The target is a DUF2384 domain-containing protein from Acaryochloridaceae, possibly one domain of it.

Target sequence: MLNLPDSFDRFLTPEECAQIDQTLLPARDRFSIRIAVYSWRYLQEVSQGLGIGIAELQPQQIEDWLRQDSSLQANELADESFMDLFGRLLISSLVPLHKIAQQDSVEIEALTLPQIISWFENQVKATL

Starting nanobody, numbered sequentially along the chain: QVQLVESGGGVVQTGDSLMLSCTVSGHTFNINVTGWFRQTPRKQREFVAAILFEIGYTIYGNSVKGRFTVSRDNAKNMVYLRMNSLKPEDTAVYFCAVSENSGFFLFEVGDFNYWGQGTQVTVSS

The two are predicted to dock like this:
Amino acid sequence: MLNLPDSFDRFLTPEECAQIDQTLLPARDRFSIRIAVYSWRYLQEVSQGLGIGIAELQPQQIEDWLRQDSSLQANELADESFMDLFGRLLISSLVPLHKIAQQDSVEIEALTLPQIISWFENQVKATL
Amino acid sequence: QVQLVESGGGVVQTGDSLMLSCTVSGHTFNINVTGWFRQTPRKQREFVAAILFEIGYTIYGNSVKGRFTVSRDNAKNMVYLRMNSLKPEDTAVYFCAVSENSGFFLFEVGDFNYWGQGTQVTVSS
């Protein structure tokens, strides 16, 4: 299980948590959806701060943003190991986010929670 | 089935460059990530670098960032690791690995489905 600080749970609304929990997906897959939504929202902050679309963000730009994020630096649990892990998580999230956006012919910024859930549900079916 | 063969290892000196190659063959649909790991005696495998299929983004371990470059040649089903400014600490067996996982990657050993046998890199001081 990923060791995310408690502050990361604040990027999901109670309604969104309920939508994810109402799926019939295994707990591991529901956790993956939570990470996808959190990453998607964090990447929107990066995008807005740099004036660059999410699809055009480069790995170094994301890493640089993380290292200068004062909200993460104030968190005593966010050591160098955590920052490295979170950076990898954000960059890797672009794989499913990009695929979902392409499938639905929208920008990553325009994705919705149902689109993200549906993609993960389809991935589970494909592996069965 | 899927087979990975690393090549290009050897003995070099501190400050030298070396390029490793990984040939990926066999059943290959849905490969999403190709990565490099390394292992020294009595330690677990350490993530070195990866390249994400389709988007082409690269990710590096902190100890190699700025010195190593991963790249891919899809026409040849090859993945490369260019290692510059080698240090004695880079001495290890280097493994190529692929993942068919479509979900999130933390670039841990468990994220990868198929592994090569490894190639030795030795950096003399």
């Amino acid at each position: 299980m990923l060791n995310l600080p408690d502050s990361f749970d604040r990027f999901l609304t109670p309604e969104e948590c309920a939508q994810i929990d109402q799926t019939l997906l295994p707990a591991r897959d529901r956790f993956s959806i939570r990470i996808a939504v959190y990453s998607w929202r964090y990447l929107q902050e990066v995008s807005q701060g740099l004036g660059i679309g999410i699809a055009e963000l480069q790995p170094q730009q994301i890493e640089d943003w993380l290292r200068q994020d004062s909200s993460l630096q104030a968190n005593e649990l966010a050591d160098e190991s955590f920052m490295d892990l979170f950076g990898r998580l954000l960059i890797s999230s672009l794989v499913p986010l990009h695929k979902i956006a392409q499938q639905d012919s929208v920008e990553i910024e325009a994705l919705t929670l149902p689109q993200i859930i549906s993609w993960f549900e389809n991935q589970v079916k494909a592996t069965l | 089935q899927v087979q990975l063969v690393e090549s290009g290892g050897g003995v070099v000196q501190t400050g030298d460059s070396l390029m490793l190659s990984c040939t990926v063959s066999g059943h290959t649909f849905n490969i999403n990530v190709t990565g490099w790991f390394r292992q020294t005696p009595r330690k677990q495998r350490e993530f070195v670098a990866a390249i994400l299929f389709e988007i082409g983004y690269t990710i590096y371990g902190n100890s190699v960032k700025g010195r190593f470059t991963v790249s891919r040649d899809n026409a040849k089903n090859m993945v490369y690791l260019r290692m510059n400014s080698l240090k004695p600490e880079d001495t290890a067996v280097y493994f190529c690995a692929v993942s068919e996982n479509s979900g999130f990657f933390l670039f841990e050993v468990g994220d990868f489905n198929y592994w090569g046998q490894g190639t030795q890199v030795t950096v003399s001081s």

All structures and binding changes described here are computed predictions, not measurements.

## Variant 1: CDR3 position 103

With p.Gly103Asp, predicted affinity is essentially unchanged. The binder's glycine only grazes target Pro96, and aspartate adds just marginal contact with target Trp119 and Phe120. The swap is not kept.

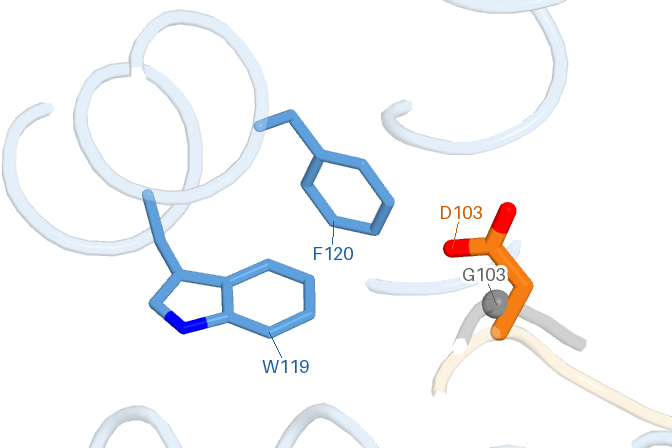
Close-up of p.Gly103Asp with target Trp119 and Phe120, showing the old side chain in gray, the new one in orange and target residues in blue. These views use one predicted model apiece and draw its polar contacts as dashes; only those that persist from model to model count as bonds in the text.

## Variant 2: CDR2 position 52

Computed binding holds steady with p.Leu52Ser. Leucine rests against target Val95, which the smaller, polar serine hardly reaches, and binder Tyr57 loses its hydrogen bond to the backbone of target Leu57. These contacts appear dispensable here, but the parent sequence retains leucine.

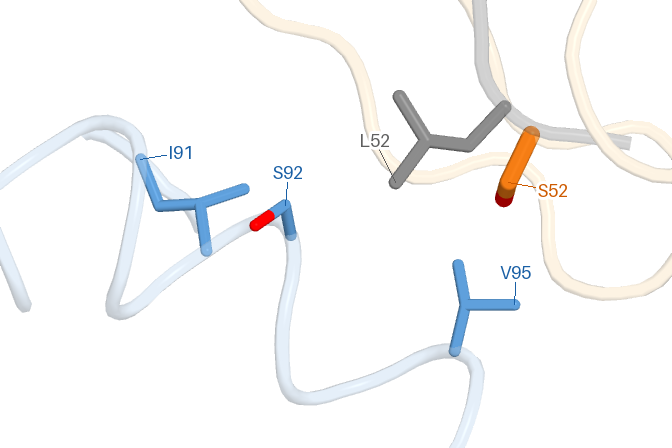
Close-up of p.Leu52Ser with target Ile91, Ser92 and Val95.

## Variant 3: CDR3 positions 103, 105 and 106

Together, p.Gly103Lys, p.Phe105Leu and p.Leu106Ile rank level with the parent sequence. Lysine forms a salt bridge with target Asp29 and meets Phe120. Binder Leu105 keeps the backbone hydrogen bond to target Ser92 but loses the ring's packing there. Binder Ile106 holds target Leu85, gives up Leu2 and Leu89, and gains a backbone hydrogen bond to Arg88. Gains and losses may cancel, and none of the swaps is kept.

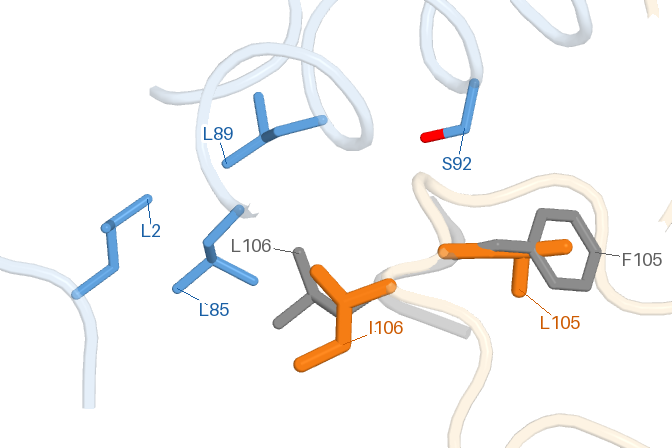
Close-up of p.Leu106Ile and p.Phe105Leu with target Leu2, Leu85, Leu89 and Ser92.

## Variant 4: CDR3 position 105

Predicted affinity rises sharply with p.Phe105Val. Valine preserves the backbone hydrogen bond to target Ser92 without the ring's packing, while binder Ser102 gains contact with target Gln123. A compact, β-branched side chain may let the loop settle better, although the contacts alone do not explain so large a gain. This variant becomes the parent sequence.

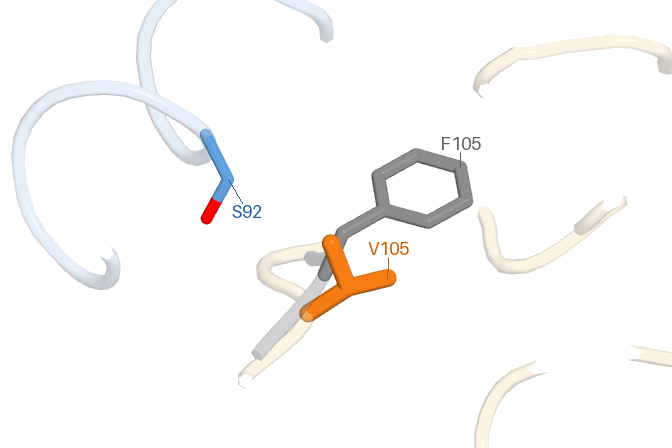
Close-up of p.Phe105Val with target Ser92.

## Variant 5: CDR3 position 102

The swap p.Ser102Asp is computed to be strongly unfavorable. Serine lies against target Trp119 and Gln123; aspartate keeps the former, loses the latter and forms a salt bridge with target Lys99. Binder Phe104 shifts from target Phe31 to Ser93, and binder Lys65 approaches the like-charged target Arg67. Stripping water from a carboxylate beside tryptophan may cost more than the salt bridge returns. Serine stays.

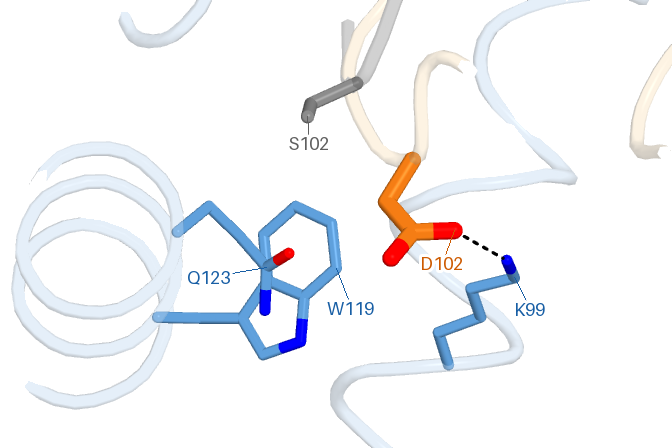
Close-up of p.Ser102Asp with target Lys99, Trp119 and Gln123.

## Variant 6: CDR2 position 55

Computed binding goes down with p.Ile55Leu. Both isomers contact target Leu94 and His98, but elsewhere binder Leu52, Tyr57 and Phe104 lose their packing against target Ile91, Leu57 and Phe31, respectively. In this background, the altered branching may unsettle neighboring residues. The swap is dropped.

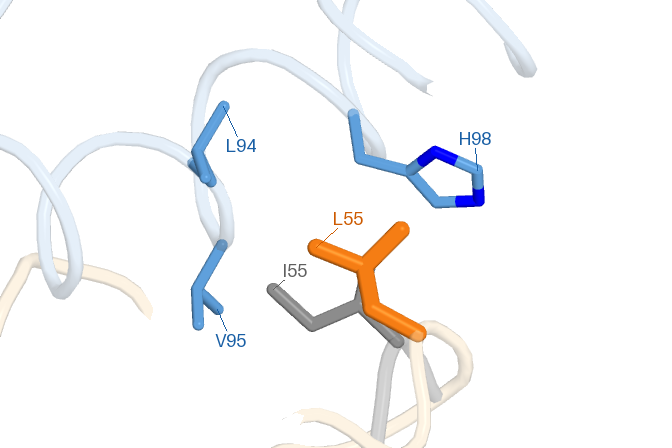
Close-up of p.Ile55Leu with target Leu94, Val95 and His98.

## Variant 7: CDR3 position 101

With p.Asn101Ser, predicted affinity falls steeply. Asparagine merely brushes target Arg28, and serine finds no lasting partner. Further along the loop, binder Phe104 trades target Phe31 for Ser93, and binder Leu106 loses target Leu2. Asparagine, which is retained, may therefore matter mainly by supporting the shape of CDR3.

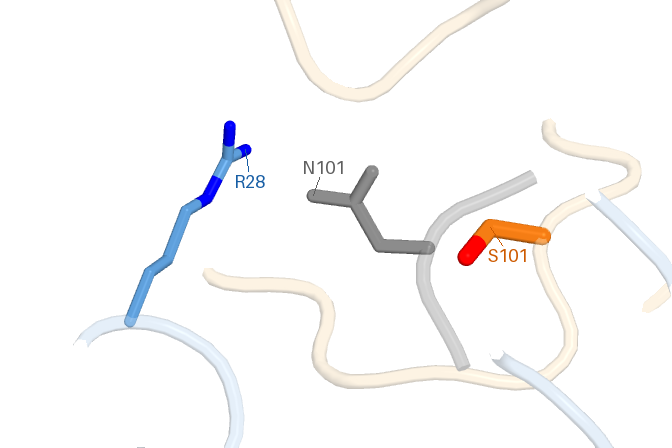
Close-up of p.Asn101Ser with target Arg28.

## Variant 8: positions 30, 53 and 103

The combination of p.Asn30Ser, p.Phe53Tyr and p.Gly103Leu ranks far lower. In the parent sequence, Asn30 in CDR1 and Phe53 in CDR2 make no persistent target contact, while Gly103 in CDR3 skims target Ser32, Ser92, Pro96 and Phe120. The variant cannot be placed reliably on the target, so its contacts are unknown and no single swap can be blamed. All three are discarded.

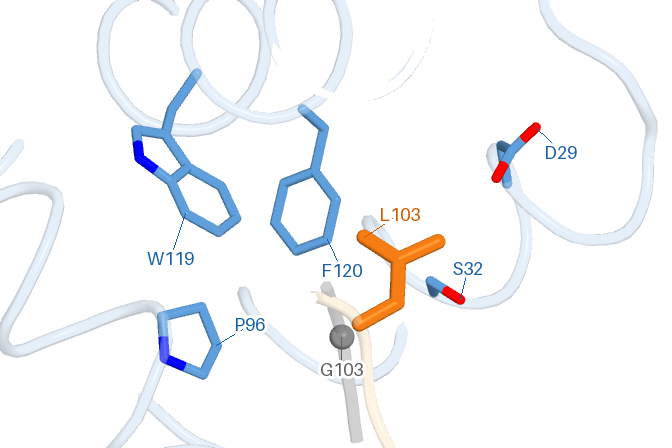
Close-up of p.Gly103Leu with target Asp29, Ser32, Pro96, Trp119 and Phe120.

## Variant 9: positions 55, 104 and 106

Predicted affinity decreases when p.Ile55Val, p.Phe104Tyr and p.Leu106Ser are combined. In CDR2, the shorter valine keeps target His98 but loses Leu94. In CDR3, tyrosine preserves contact with target Phe31, Ser32 and Ile35 and adds Leu2, whereas serine abandons target Leu2 and Leu85. Reduced hydrophobic contact is a plausible cause, though the swaps are not tested separately. The parent sequence stands.

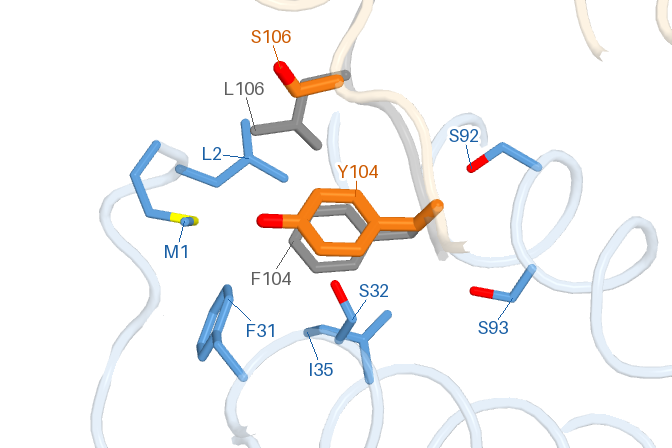
Close-up of p.Phe104Tyr and p.Leu106Ser with target Leu2, Phe31, Ser32 and Ile35 among the residues drawn.

## Variant 10: CDR2 positions 53, 55 and 57

Predicted affinity increases with p.Phe53Trp, p.Ile55Leu and p.Tyr57Lys together. Neither aromatic residue at binder position 53 engages the target consistently, and binder Leu55 still meets target Leu94 and His98. Lysine, like tyrosine, donates hydrogen bonds to the backbone of target Ala55 and Leu57 and lies against Pro59, but it loses packing with Leu57, Ile91 and Leu94. Binder Glu54 and Ser102 gain hydrogen bonds to target His98 and Gln123, respectively.

Since p.Ile55Leu alone is computed to be unfavorable, the other swaps probably outweigh it or change its effect. All three enter the parent sequence.

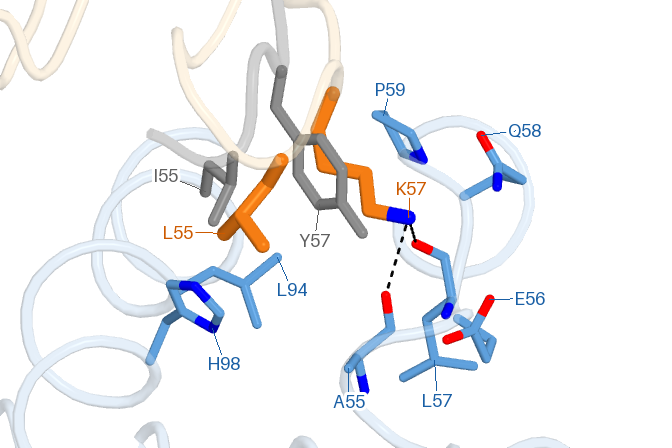
Close-up of p.Tyr57Lys and p.Ile55Leu with target Ala55 through Pro59, Leu94 and His98.

## Variant 11: CDR1 position 34

The swap p.Thr34Val is computed to be favorable. Neither residue maintains contact with the target, and binder Phe104 loses packing against target Leu89 and Ser93, so the contacts do not explain the gain. Replacing a hydroxyl with a methyl group may improve the nanobody's internal packing. Valine is carried forward.

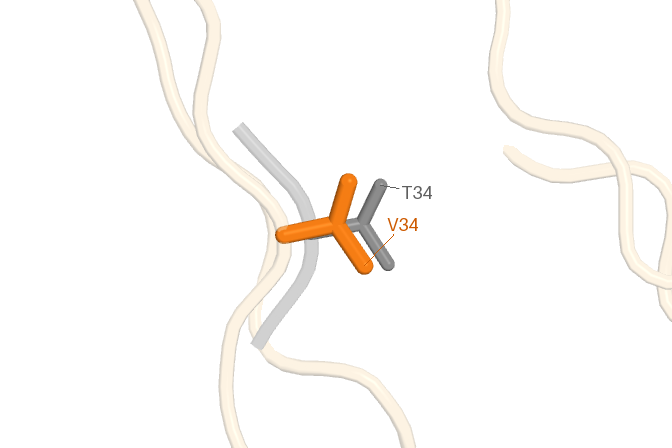
Close-up of p.Thr34Val, with no target residue near enough to be drawn.

## Variant 12: CDR3 position 107

With p.Phe107Tyr, the design ranks lower. Phenylalanine sits against target Arg88 and Ser92; tyrosine keeps the Arg88 contact but exchanges packing at Ser92 for a hydrogen bond. That bond may not repay the cost of taking a hydroxyl out of water. Phenylalanine remains.

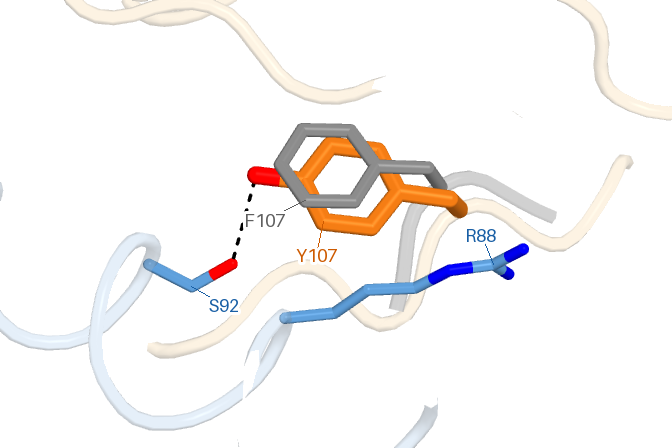
Close-up of p.Phe107Tyr with target Arg88 and Ser92.

## Variant 13: CDR3 position 102

On the current parent sequence, p.Ser102Asp makes computed binding go down. Serine contacts target Trp119, and aspartate adds packing and a salt bridge with Lys99, plus a hydrogen bond to Gln123. The result agrees with variant 5 and suggests that a carboxylate is costly here even when it finds partners. The swap is not adopted.

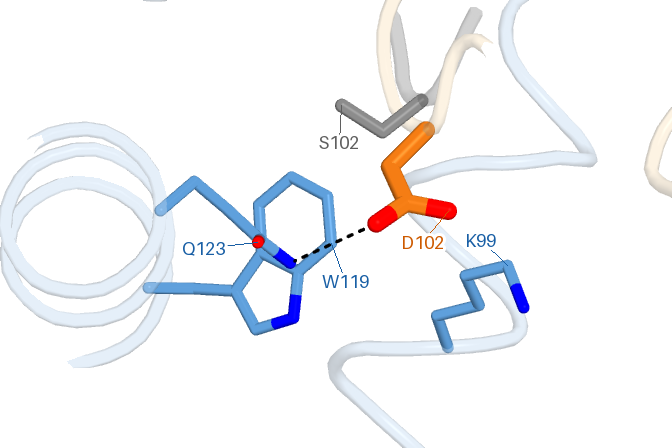
Close-up of p.Ser102Asp with target Lys99, Trp119 and Gln123.

## Variant 14: positions 52, 57 and 107

Combining p.Leu52Met, p.Lys57Asn and p.Phe107Trp makes predicted affinity fall markedly. In CDR2, methionine adds target Leu94 to the existing Ile91 and Val95 contacts, while asparagine keeps the hydrogen bond to the backbone of target Leu57 but loses Ala55 and Pro59. In CDR3, tryptophan still meets target Arg88 and Ser92, but binder framework residue Phe47 loses Arg88. Asparagine's short reach and tryptophan's bulk could each contribute. The set is rejected.

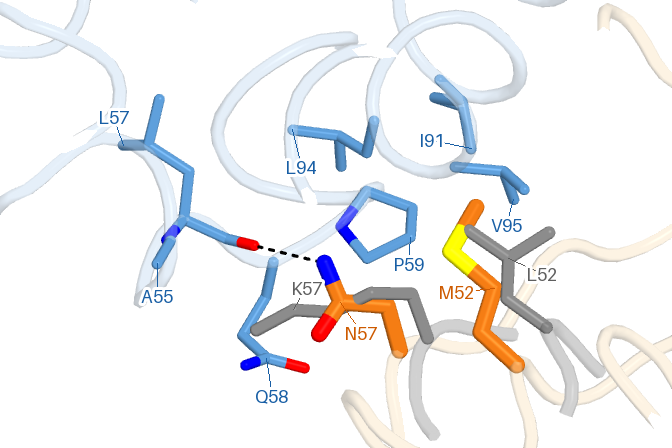
Close-up of p.Lys57Asn and p.Leu52Met with target Ala55, Leu57, Gln58, Pro59, Ile91, Leu94 and Val95.

## Variant 15: CDR3 position 104

The swap p.Phe104Met leaves predicted affinity about the same. Phenylalanine contacts target Ile35, and the flexible methionine also reaches Ser32, Ala36 and Ser93. The site seems to accept a nonaromatic hydrophobic chain without rewarding the extra contacts, and the parent sequence is unchanged.

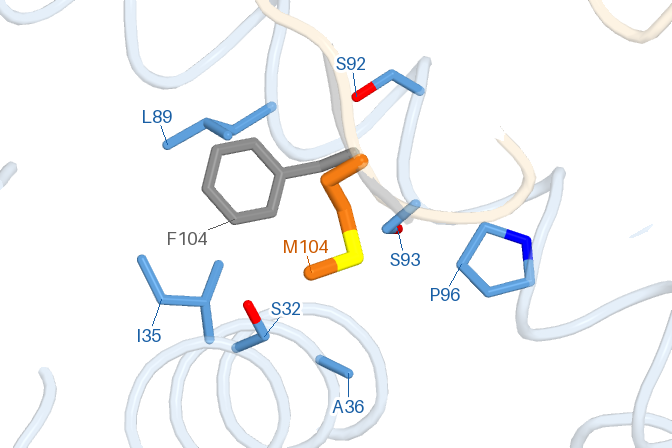
Close-up of p.Phe104Met with target Ser32, Ile35, Ala36 and Ser93 among the residues drawn.

## The resulting design and the target's preferences

The best design is variant 11, which carries p.Thr34Val, p.Phe53Trp, p.Ile55Leu, p.Tyr57Lys and p.Phe105Val. It ranks far higher than the starting nanobody, and its interface is predicted with confidence.

Final sequence: QVQLVESGGGVVQTGDSLMLSCTVSGHTFNINVVGWFRQTPRKQREFVAAILWELGKTIYGNSVKGRFTVSRDNAKNMVYLRMNSLKPEDTAVYFCAVSENSGFVLFEVGDFNYWGQGTQVTVSS

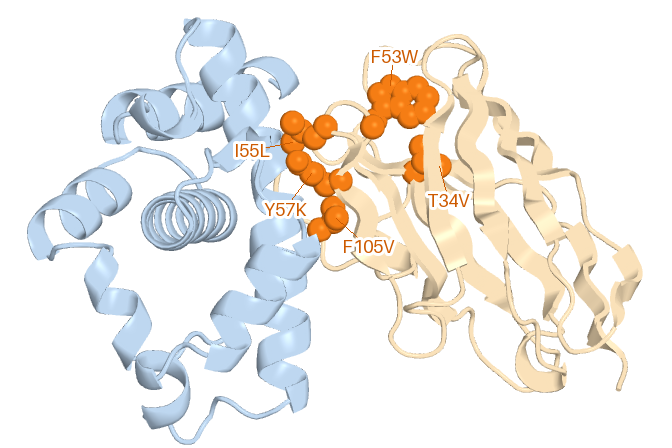
The whole final complex, with the target in pale blue, the binder in pale orange and side chains that differ from the start as orange spheres.

The predictions favor a binder that covers the target's helical stretch from Arg88 to Lys99. In CDR3, they favor compact valine at 105, with its backbone bonded to target Ser92, and phenylalanine at 107, which shares target Arg88 with binder Phe47. Hydrophobic side chains at 104 and 106 meet target Ile35 and Leu2, small neutral Ser102 sits beside target Trp119, and Asn101 seems to support the loop.

In CDR2, aliphatic residues at 52, 55 and 59 cover target Ile91, Leu94, Val95 and His98, although 52 tolerates serine. A long hydrogen-bond donor at 57 appears suited to reaching the backbone of target Ala55 and Leu57. Binder Asn32 and Lys65 add polar links to target Lys99 and Glu63, and valine is preferred to threonine at 34, away from the interface.

The predictions argue against aspartate at 102, serine at 101 and tyrosine at 107. Serine at 106, asparagine at 57 and tryptophan at 107 are less certain liabilities, since each appears only in combination. An added salt bridge or hydrogen bond is not enough, by itself, to raise predicted affinity for this target.